Researcher: This site on the LexA repressor of Syntrophomonas wolfei subsp. wolfei mixes positive charges, negative charges and hydrophobic patches. How can one 94-residue minibinder complement them all?

The target is: MNNELKLGKRQKQILDFIKQSCKEKGYPPSVREIGQAVGLKSSSTVHTHLVRLEEKGLIRRDPAKPRAIIPLDDEPLLQSEALSVPVIGNVAAGSPILAEQNIDNYLSIPVDFLGSGNHFILKVKGDSMIEAGILDGDYLIVREQADASNGEIVVALLDNEATVKRFYRRDDYVELRPENALMDPITVNNVQVAGKVAGLLRRI

The starting binder is: MEEAIKEIIALYEEYKDPLEGYPEIVEYMQEFIDAYKNGESDEAILYYVDLLMDAFLDNIDDDDENGAELDRIFREFFVKLNILRSQIVLKRHQ

Computed backbone of the complex, before any changes:
């Protein structure tokens, strides 16, 4: 209740609609239904409102079902503080990894799971890292950084495509090694490291 | 953190003309800038970051062309404000 008194007009409208939809229908509304109810045509604006409501502890979204919205009817539970960590989709040519056009959505991650620095999340596609226990569909929490030590698992940008590999700097080249015996290392003169893999989220 | 603050201020200067029609946003931006220049605490800076995010969202109205422009502007601001917010919160937990 007290956190609801600190809401902006539009955020209160959204929260009230979610609560009423759950009460009347037994299930939460879609993002599209929320937008229609409050006069917002942009789904990205609705998603940002939901991010803010979650940060205030007034709703929860299931990380394994990122569109499942659960209103918190009482005072927010004694919540561990969480941060909205961007999930990176396609990387536009010439853009920084954290540019707006590269961000698909945000996931709420407890601060205790994060180290220092800026973070982003990358969804793993493929099986190049299976021998390191990183599977297709995993969400990797990545600490944004340009440097890496030999043997670290990094997100590297090759032709503005993100790839997850072990990083090895040799005398005059960089080797990006898969953790998959059926795949060959990539050898390049230079590579842009976008970050170091620091965590993993997997739905089993 | 200081780099993230400077990027937010630079973004505000880029969009100053379209944002002049939104006095709440202008006010909170000025208070954010003043808090930084006066060396106010990380918590004071975080307070204005949260106010700015909410002020943008409260003013976005997709029913007219100005609201759609504000939405496009805010998408860039949200990225940078969220970075700064995350840096302050993580610093608090070290």
């Amino acid at each position: 209740m007290n956190n609801e008194l600190k809401l902006g007009k539009r955020q209160k409208q959204i929260l009230d609609f979610i609560k009423q939809s759950c009460k009347e229908k037994g299930y939460p509304p879609s993002v599209r239904e929320i937008g229609q109810a409050v006069g917002l045509k942009s789904s990205s604006t609705v998603h940002t409102h939901l991010v803010r409501l979650e940060e205030k502890g007034l709703i929860r979204r299931d990380p394994a079902k990122p569109r499942a919205i659960i209103p918190l009817d009482d005072e927010p539970l004694l919540q561990s503080e969480a941060l909205s960590v961007p999930v990176i989709g396609n990387v536009a040519a010439g853009s920084p990894i954290l540019a707006e056009q590269n961000i698909d959505n945000y996931l709420s991650i407890p601060v205790d799971f994060l180290g220092s620095g800026n973070h982003f999340i990358l969804k793993v596609k493929g099986d190049s890292m299976i021998e390191a226990g990183i599977l297709d569909g995993d969400y990797l929490i990545v600490r944004e950084q340009a440097d890496a030590s030999n043997g670290e698992i990094v997100v590297a940008l090759l032709d503005n495509e993100a790839t997850v590999k072990r990083f090895y700097r040799r005398d005059d080249y960089v080797e990006l090694r898969p953790e998959n015996a059926l795949m060959d290392p990539i050898t390049v003169n230079n590579v842009q490291v976008a970050g170091k893999v620091a965590g993993l989220l997997r739905r089993i | 953190m200081e780099e993230a603050i400077k990027e937010i201020i630079a973004l505000y200067e880029e969009y100053k003309d379209p944002l002049e029609g939104y006095p709440e946003i202008v006010e909170y931006m000025q208070e954010f800038i003043d808090a930084y220049k006066n060396g106010e605490s990380d918590e004071a800076i975080l307070y204005y970051v949260d106010l700015l995010m909410d002020a943008f969202l409260d003013n976005i109205d997709d029913d007219d062309e100005n609201g759609a422009e504000l939405d496009r502007i805010f998408r860039e601001f949200f990225v940078k404000l969220n970075i700064l917010r995350s840096q302050i919160v993580l610093k608090r937990h070290q």

Modeller: All structures and binding effects here are computed, not measured. At the start, the binder's third helix sets D50 and D54 against target R52, and the following loop lies by target K41 and S42. The fourth helix runs past target E100, I103 and L83.

Researcher: Estimate whether D63G+E76K+V79L+S86N improves, impairs or maintains binding.

Modeller: It is predicted to improve binding, and all four mutations carry forward. In helix 4, K76 replaces a like charge near target E100 with a salt bridge. The longer L79 keeps target I103 and trades E100 for P86 and A99, while N86 adds a hydrogen bond to the backbone of target S84. Loop residue G63 makes no stable contact. The helix changes all look complementary, but none is isolated.

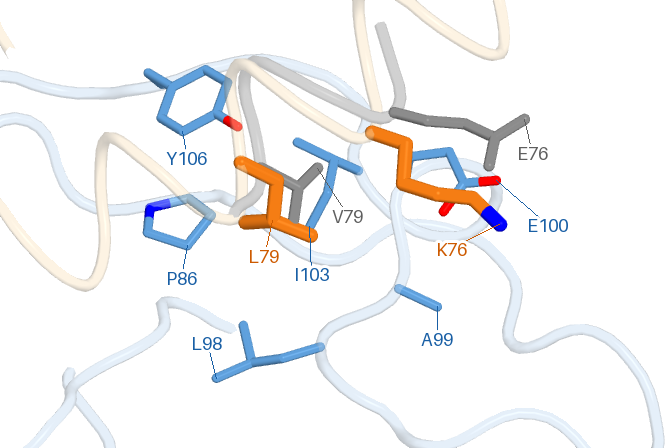
V79L and E76K near target P86, A99, E100 and I103, with old side chains gray, new ones orange and target residues blue. Throughout, dashed lines are the polar contacts of just the one model drawn; the discussion ignores those that don't recur across predictions.

Researcher: How should Y28Q+I60Q+V89Y rank against the best design so far?

Modeller: Below it in predicted binding. In helix 4, Y89 keeps target L83 but loses E81. Loop residue Q60 retains the backbone hydrogen bond to target R10, and Q28 in helix 2 gives up a marginal contact with target K6. Binder D54 also loses target Q11, which may contribute.

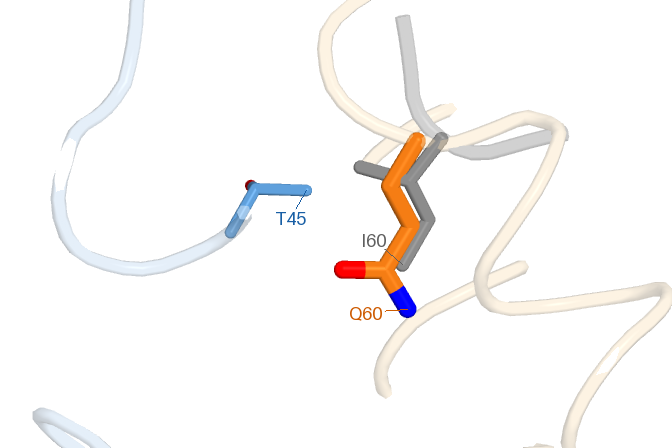
I60Q beside target T45.

Researcher: Which direction does affinity move with R72Y+I83Q+N86M?

Modeller: Downward, by prediction. Along helix 4, Y72 still touches target E100 but cannot form arginine's salt bridge, and Q83 rests against target N118. M86 reaches target V85, N118 and H119, yet loses the hydrogen bond to S84. The added packing apparently fails to repay the lost polar interactions.

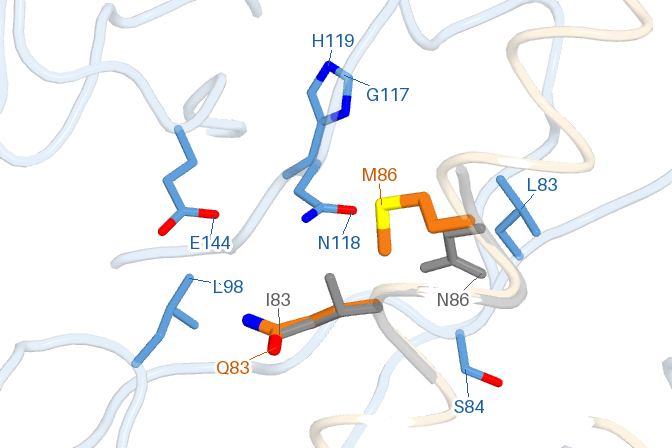
N86M and I83Q with target L83, S84, N118 and H119.

Researcher: Is binding gained or reduced with L79Q+I83H+R85Y?

Modeller: Neither; predicted binding is about the same, and the mutations are not kept. Q79 exchanges packing against target P86 and A99 for a hydrogen bond to the L98 backbone. H83 hydrogen-bonds to target N118 and E144, while Y85 removes a positive charge near target R52 and meets L83. Gains and losses may cancel.

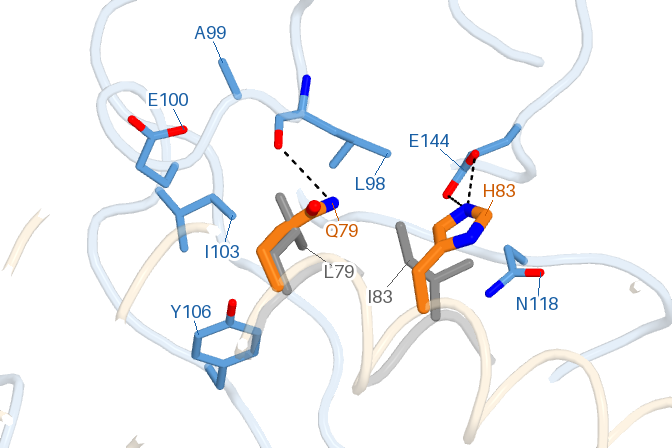
L79Q and I83H among target L98, I103, N118 and E144.

Researcher: Would you expect D50F+L57T+L79F+Q87S to improve, impair or maintain binding?

Modeller: The prediction is impaired binding. In helix 3, F50 lies against target R52 without aspartate's salt bridge, and the smaller T57 loses target T48 and H49. F79 trades target P86 for E100, and S87 loses the hydrogen bond to target N118. The whole binder also shifts, making blame hard to assign.

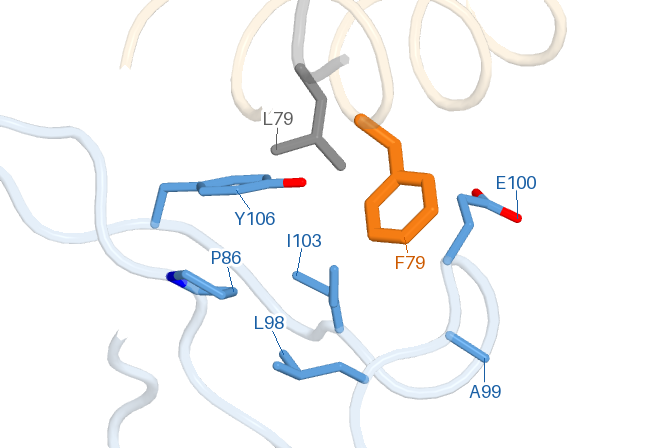
L79F with target P86, A99, E100 and I103.

Researcher: Where should I8V+N38K+R75K rank against the best design so far?

Modeller: Above it in predicted binding, so all three are kept. V8 in helix 1 and K38 in helix 2 have no lasting target contact. K75 in helix 4 stays against target E100 but loses arginine's hydrogen bond to T45. The benefit may be indirect: binder D62 gains a hydrogen bond to target S42, and binder R85 a salt bridge to target E55.

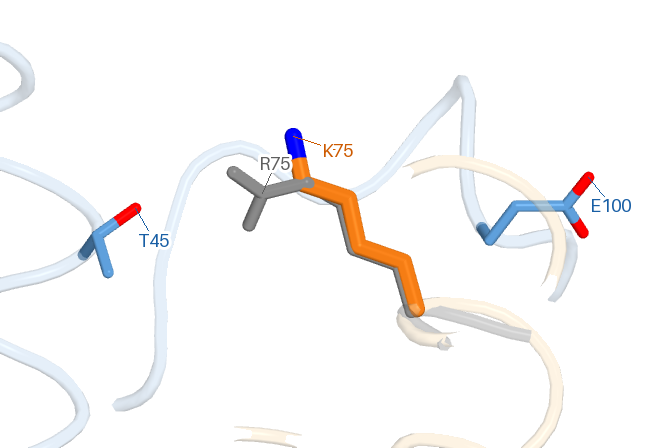
R75K with target T45 and E100.

Researcher: Which way does affinity move with Q30H+D64N+E65P?

Modeller: Predicted affinity stays roughly put, so these are left behind. Position 30 in helix 2 and loop positions 64 and 65 do not engage the target before or after. Binder D61 gains hydrogen bonds as I60 and D62 lose theirs, possibly an even trade.

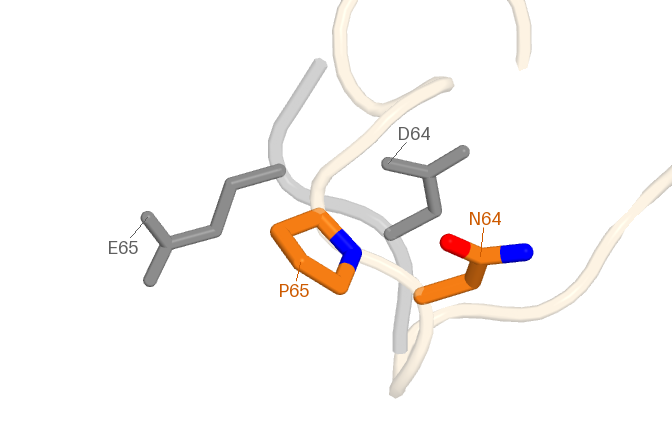
E65P and D64N, with no target residue close enough to draw.

Researcher: Does D17E+K37E+D64N+A68K gain or reduce binding?

Modeller: Neither; modelled binding is essentially unchanged, and the best design so far stands. These positions, spread over helices 1, 2 and 4 and a loop, lack stable target contacts in either form, which may be why altering their charges matters little.

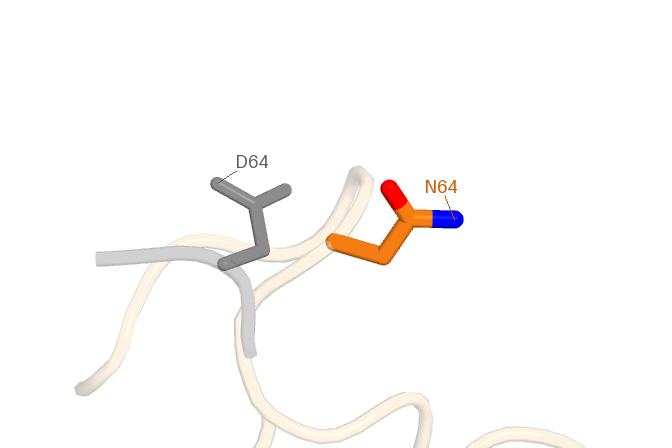
D64N, with no target residue near enough to show.

Researcher: Estimate whether D54W+I60S+R85L improves, impairs or maintains binding.

Modeller: It is predicted to impair binding severely. Binder D54 in helix 3 forms salt bridges with target R52 and K56 and a hydrogen bond with Q11. Tryptophan touches the same residues but supplies none of those bonds. L85 loses the salt bridge to target E55, and S60 the backbone bond to target R10. Losing so much polar pairing plausibly explains the drop.

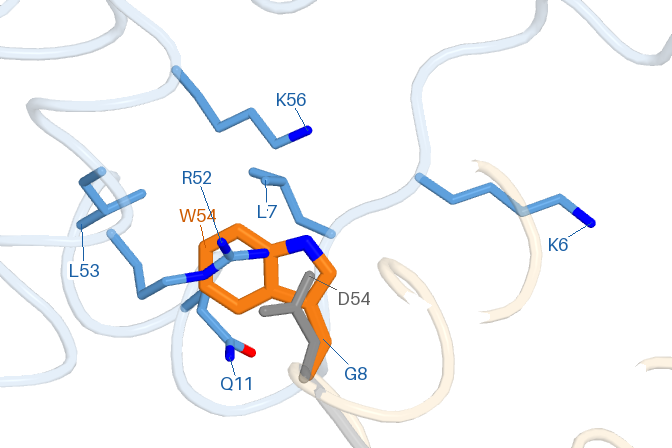
D54W among target Q11, R52 and K56.

Researcher: How should K76E+L79V+N86S rank against the best design so far?

Modeller: Below it, the predictions say. These restore three starting residues: E76 forfeits the salt bridge to target E100, V79 no longer reaches target P86 and A99, and S86 loses the bond to target S84. Since binder G63 remains, this supports the value of K76, L79 and N86 as a group.

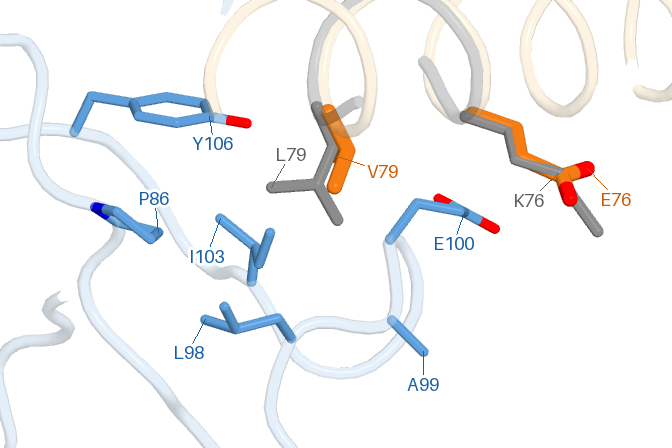
L79V and K76E near target P86, A99, E100 and I103.

Researcher: In which direction does D50E+L79V+I83M+N86S take affinity?

Modeller: Downward, as computed. E50 keeps the salt bridge to target R52 but loses a backbone hydrogen bond, and M83 settles against target L98 and N118. V79 and S86 shed the same contacts as before. Binder K76 is still present, so it apparently cannot offset these changes.

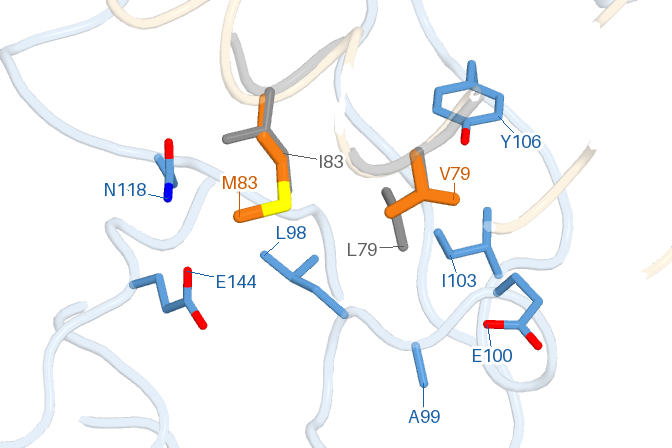
L79V and I83M with target L98, E100, I103 and N118.

Researcher: Is binding gained or reduced with Y47K+K76M+L79A?

Modeller: Probably reduced, though this prediction is uncertain. M76 touches target E100 without a charge to pair with it, and the small A79 loses target P86, A99 and I103, meeting only E100. Either could cost binding. Position 47 in helix 3 has no stable target contact either way.

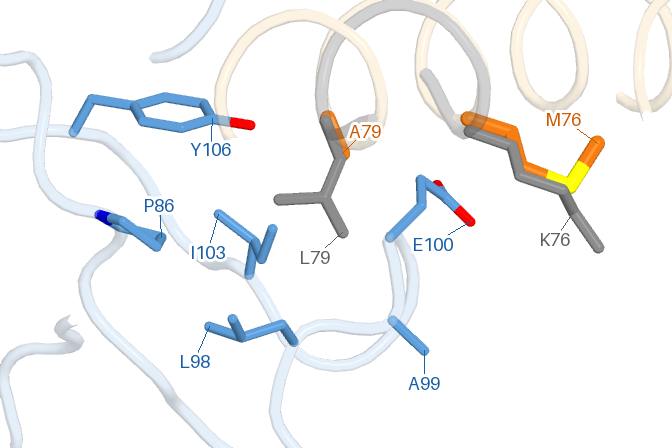
L79A and K76M beside target P86, A99, E100 and I103.

Researcher: Should F78Y+N82Y+N86T improve, impair or maintain binding?

Modeller: It is expected to impair binding greatly. In helix 4, Y78 keeps target T48 and Y106 but loses R52. Binder N82 and N86 both hydrogen-bond to the backbone of S84 in a target strand, and neither replacement does. Y82 adds packing and a bond to the backbone of target H119, but these seem poor substitutes.

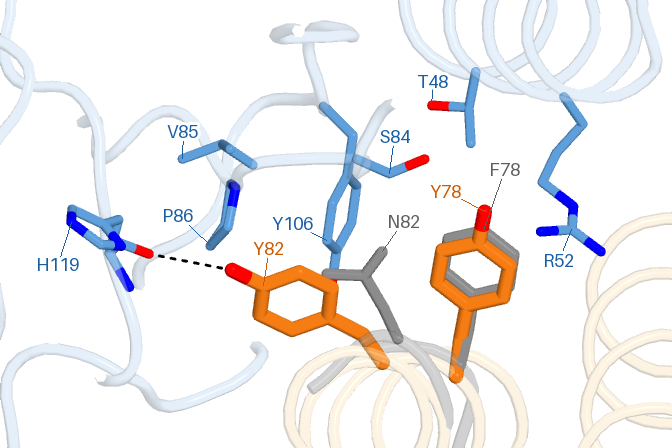
N82Y and F78Y with target T48, R52, S84, Y106 and H119.

Researcher: Where does D58W+G63D+N82Y rank against the best design so far?

Modeller: Far below it in predicted binding. The binder cannot be placed reliably, so its new contacts are unknown. The design removes D58 in helix 3, which hydrogen-bonds to the backbone of target R10, and N82, which does likewise with target S84. Bulky aromatics may fit these spots poorly, though the return of binder D63 cannot be separated out.

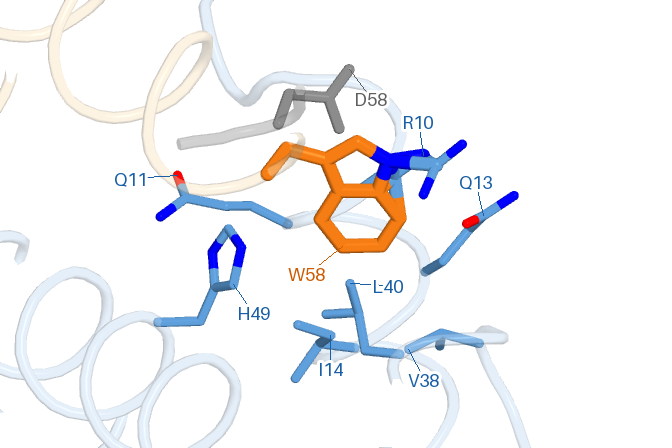
D58W with target R10, Q11, L40 and H49.

Researcher: Which direction does affinity move with E27S+E31Q+A44V?

Modeller: Upward, by prediction, and all three are kept. Helix 2 loses two negative charges and helix 3 gains a larger hydrophobic side chain. None of these positions holds a target contact before or after, so the contacts do not explain the gain.

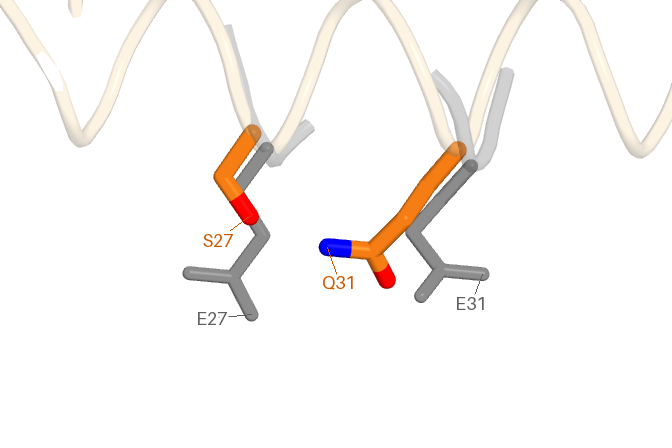
E31Q and E27S, with no target residue close enough to draw.

Researcher: Which design is best overall?

Modeller: The one carrying I8V+E27S+E31Q+N38K+A44V+D63G+R75K+E76K+V79L+S86N. It is predicted to bind far better than the start, with moderate confidence in its interface.

Its sequence is: MEEAIKEVIALYEEYKDPLEGYPEIVSYMQQFIDAYKKGESDEVILYYVDLLMDAFLDNIDDGDENGAELDRIFKKFFLKLNILRNQIVLKRHQ

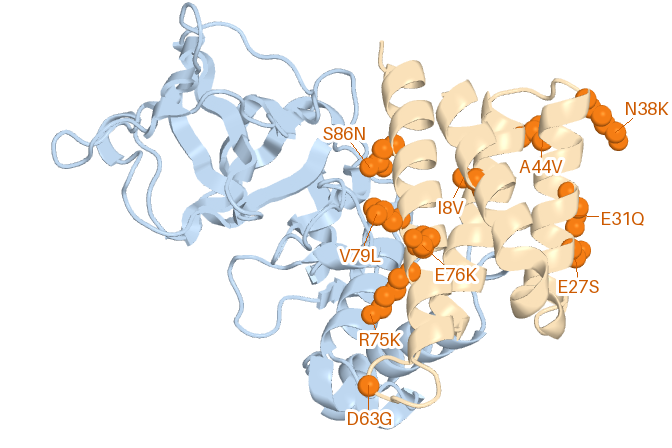
The whole final complex, with the target pale blue, the binder pale orange and side chains that differ from the start as orange spheres.

Researcher: What does this target want from a binder?

Modeller: Mutations come in groups, so individual preferences are inferences. On binder helix 3, the predictions favor aspartates at 50 and 54 facing target R52 and K56, another at 58 for the backbone of target R10, and leucine at 57 against target T48 and H49.

On helix 4, they favor positive residues at 72 and 76 near target E100, phenylalanine at 78 against target T48, R52 and Y106, and asparagines at 82 and 86 for the backbone of target S84. Leucine at 79 suits target P86, A99 and I103, although glutamine is tolerated in one combination.

They disfavor designs that shrink binder L57 or L79, or that give up salt bridges and backbone hydrogen bonds for bulk, especially those with aromatics at binder positions 54, 58 or 82.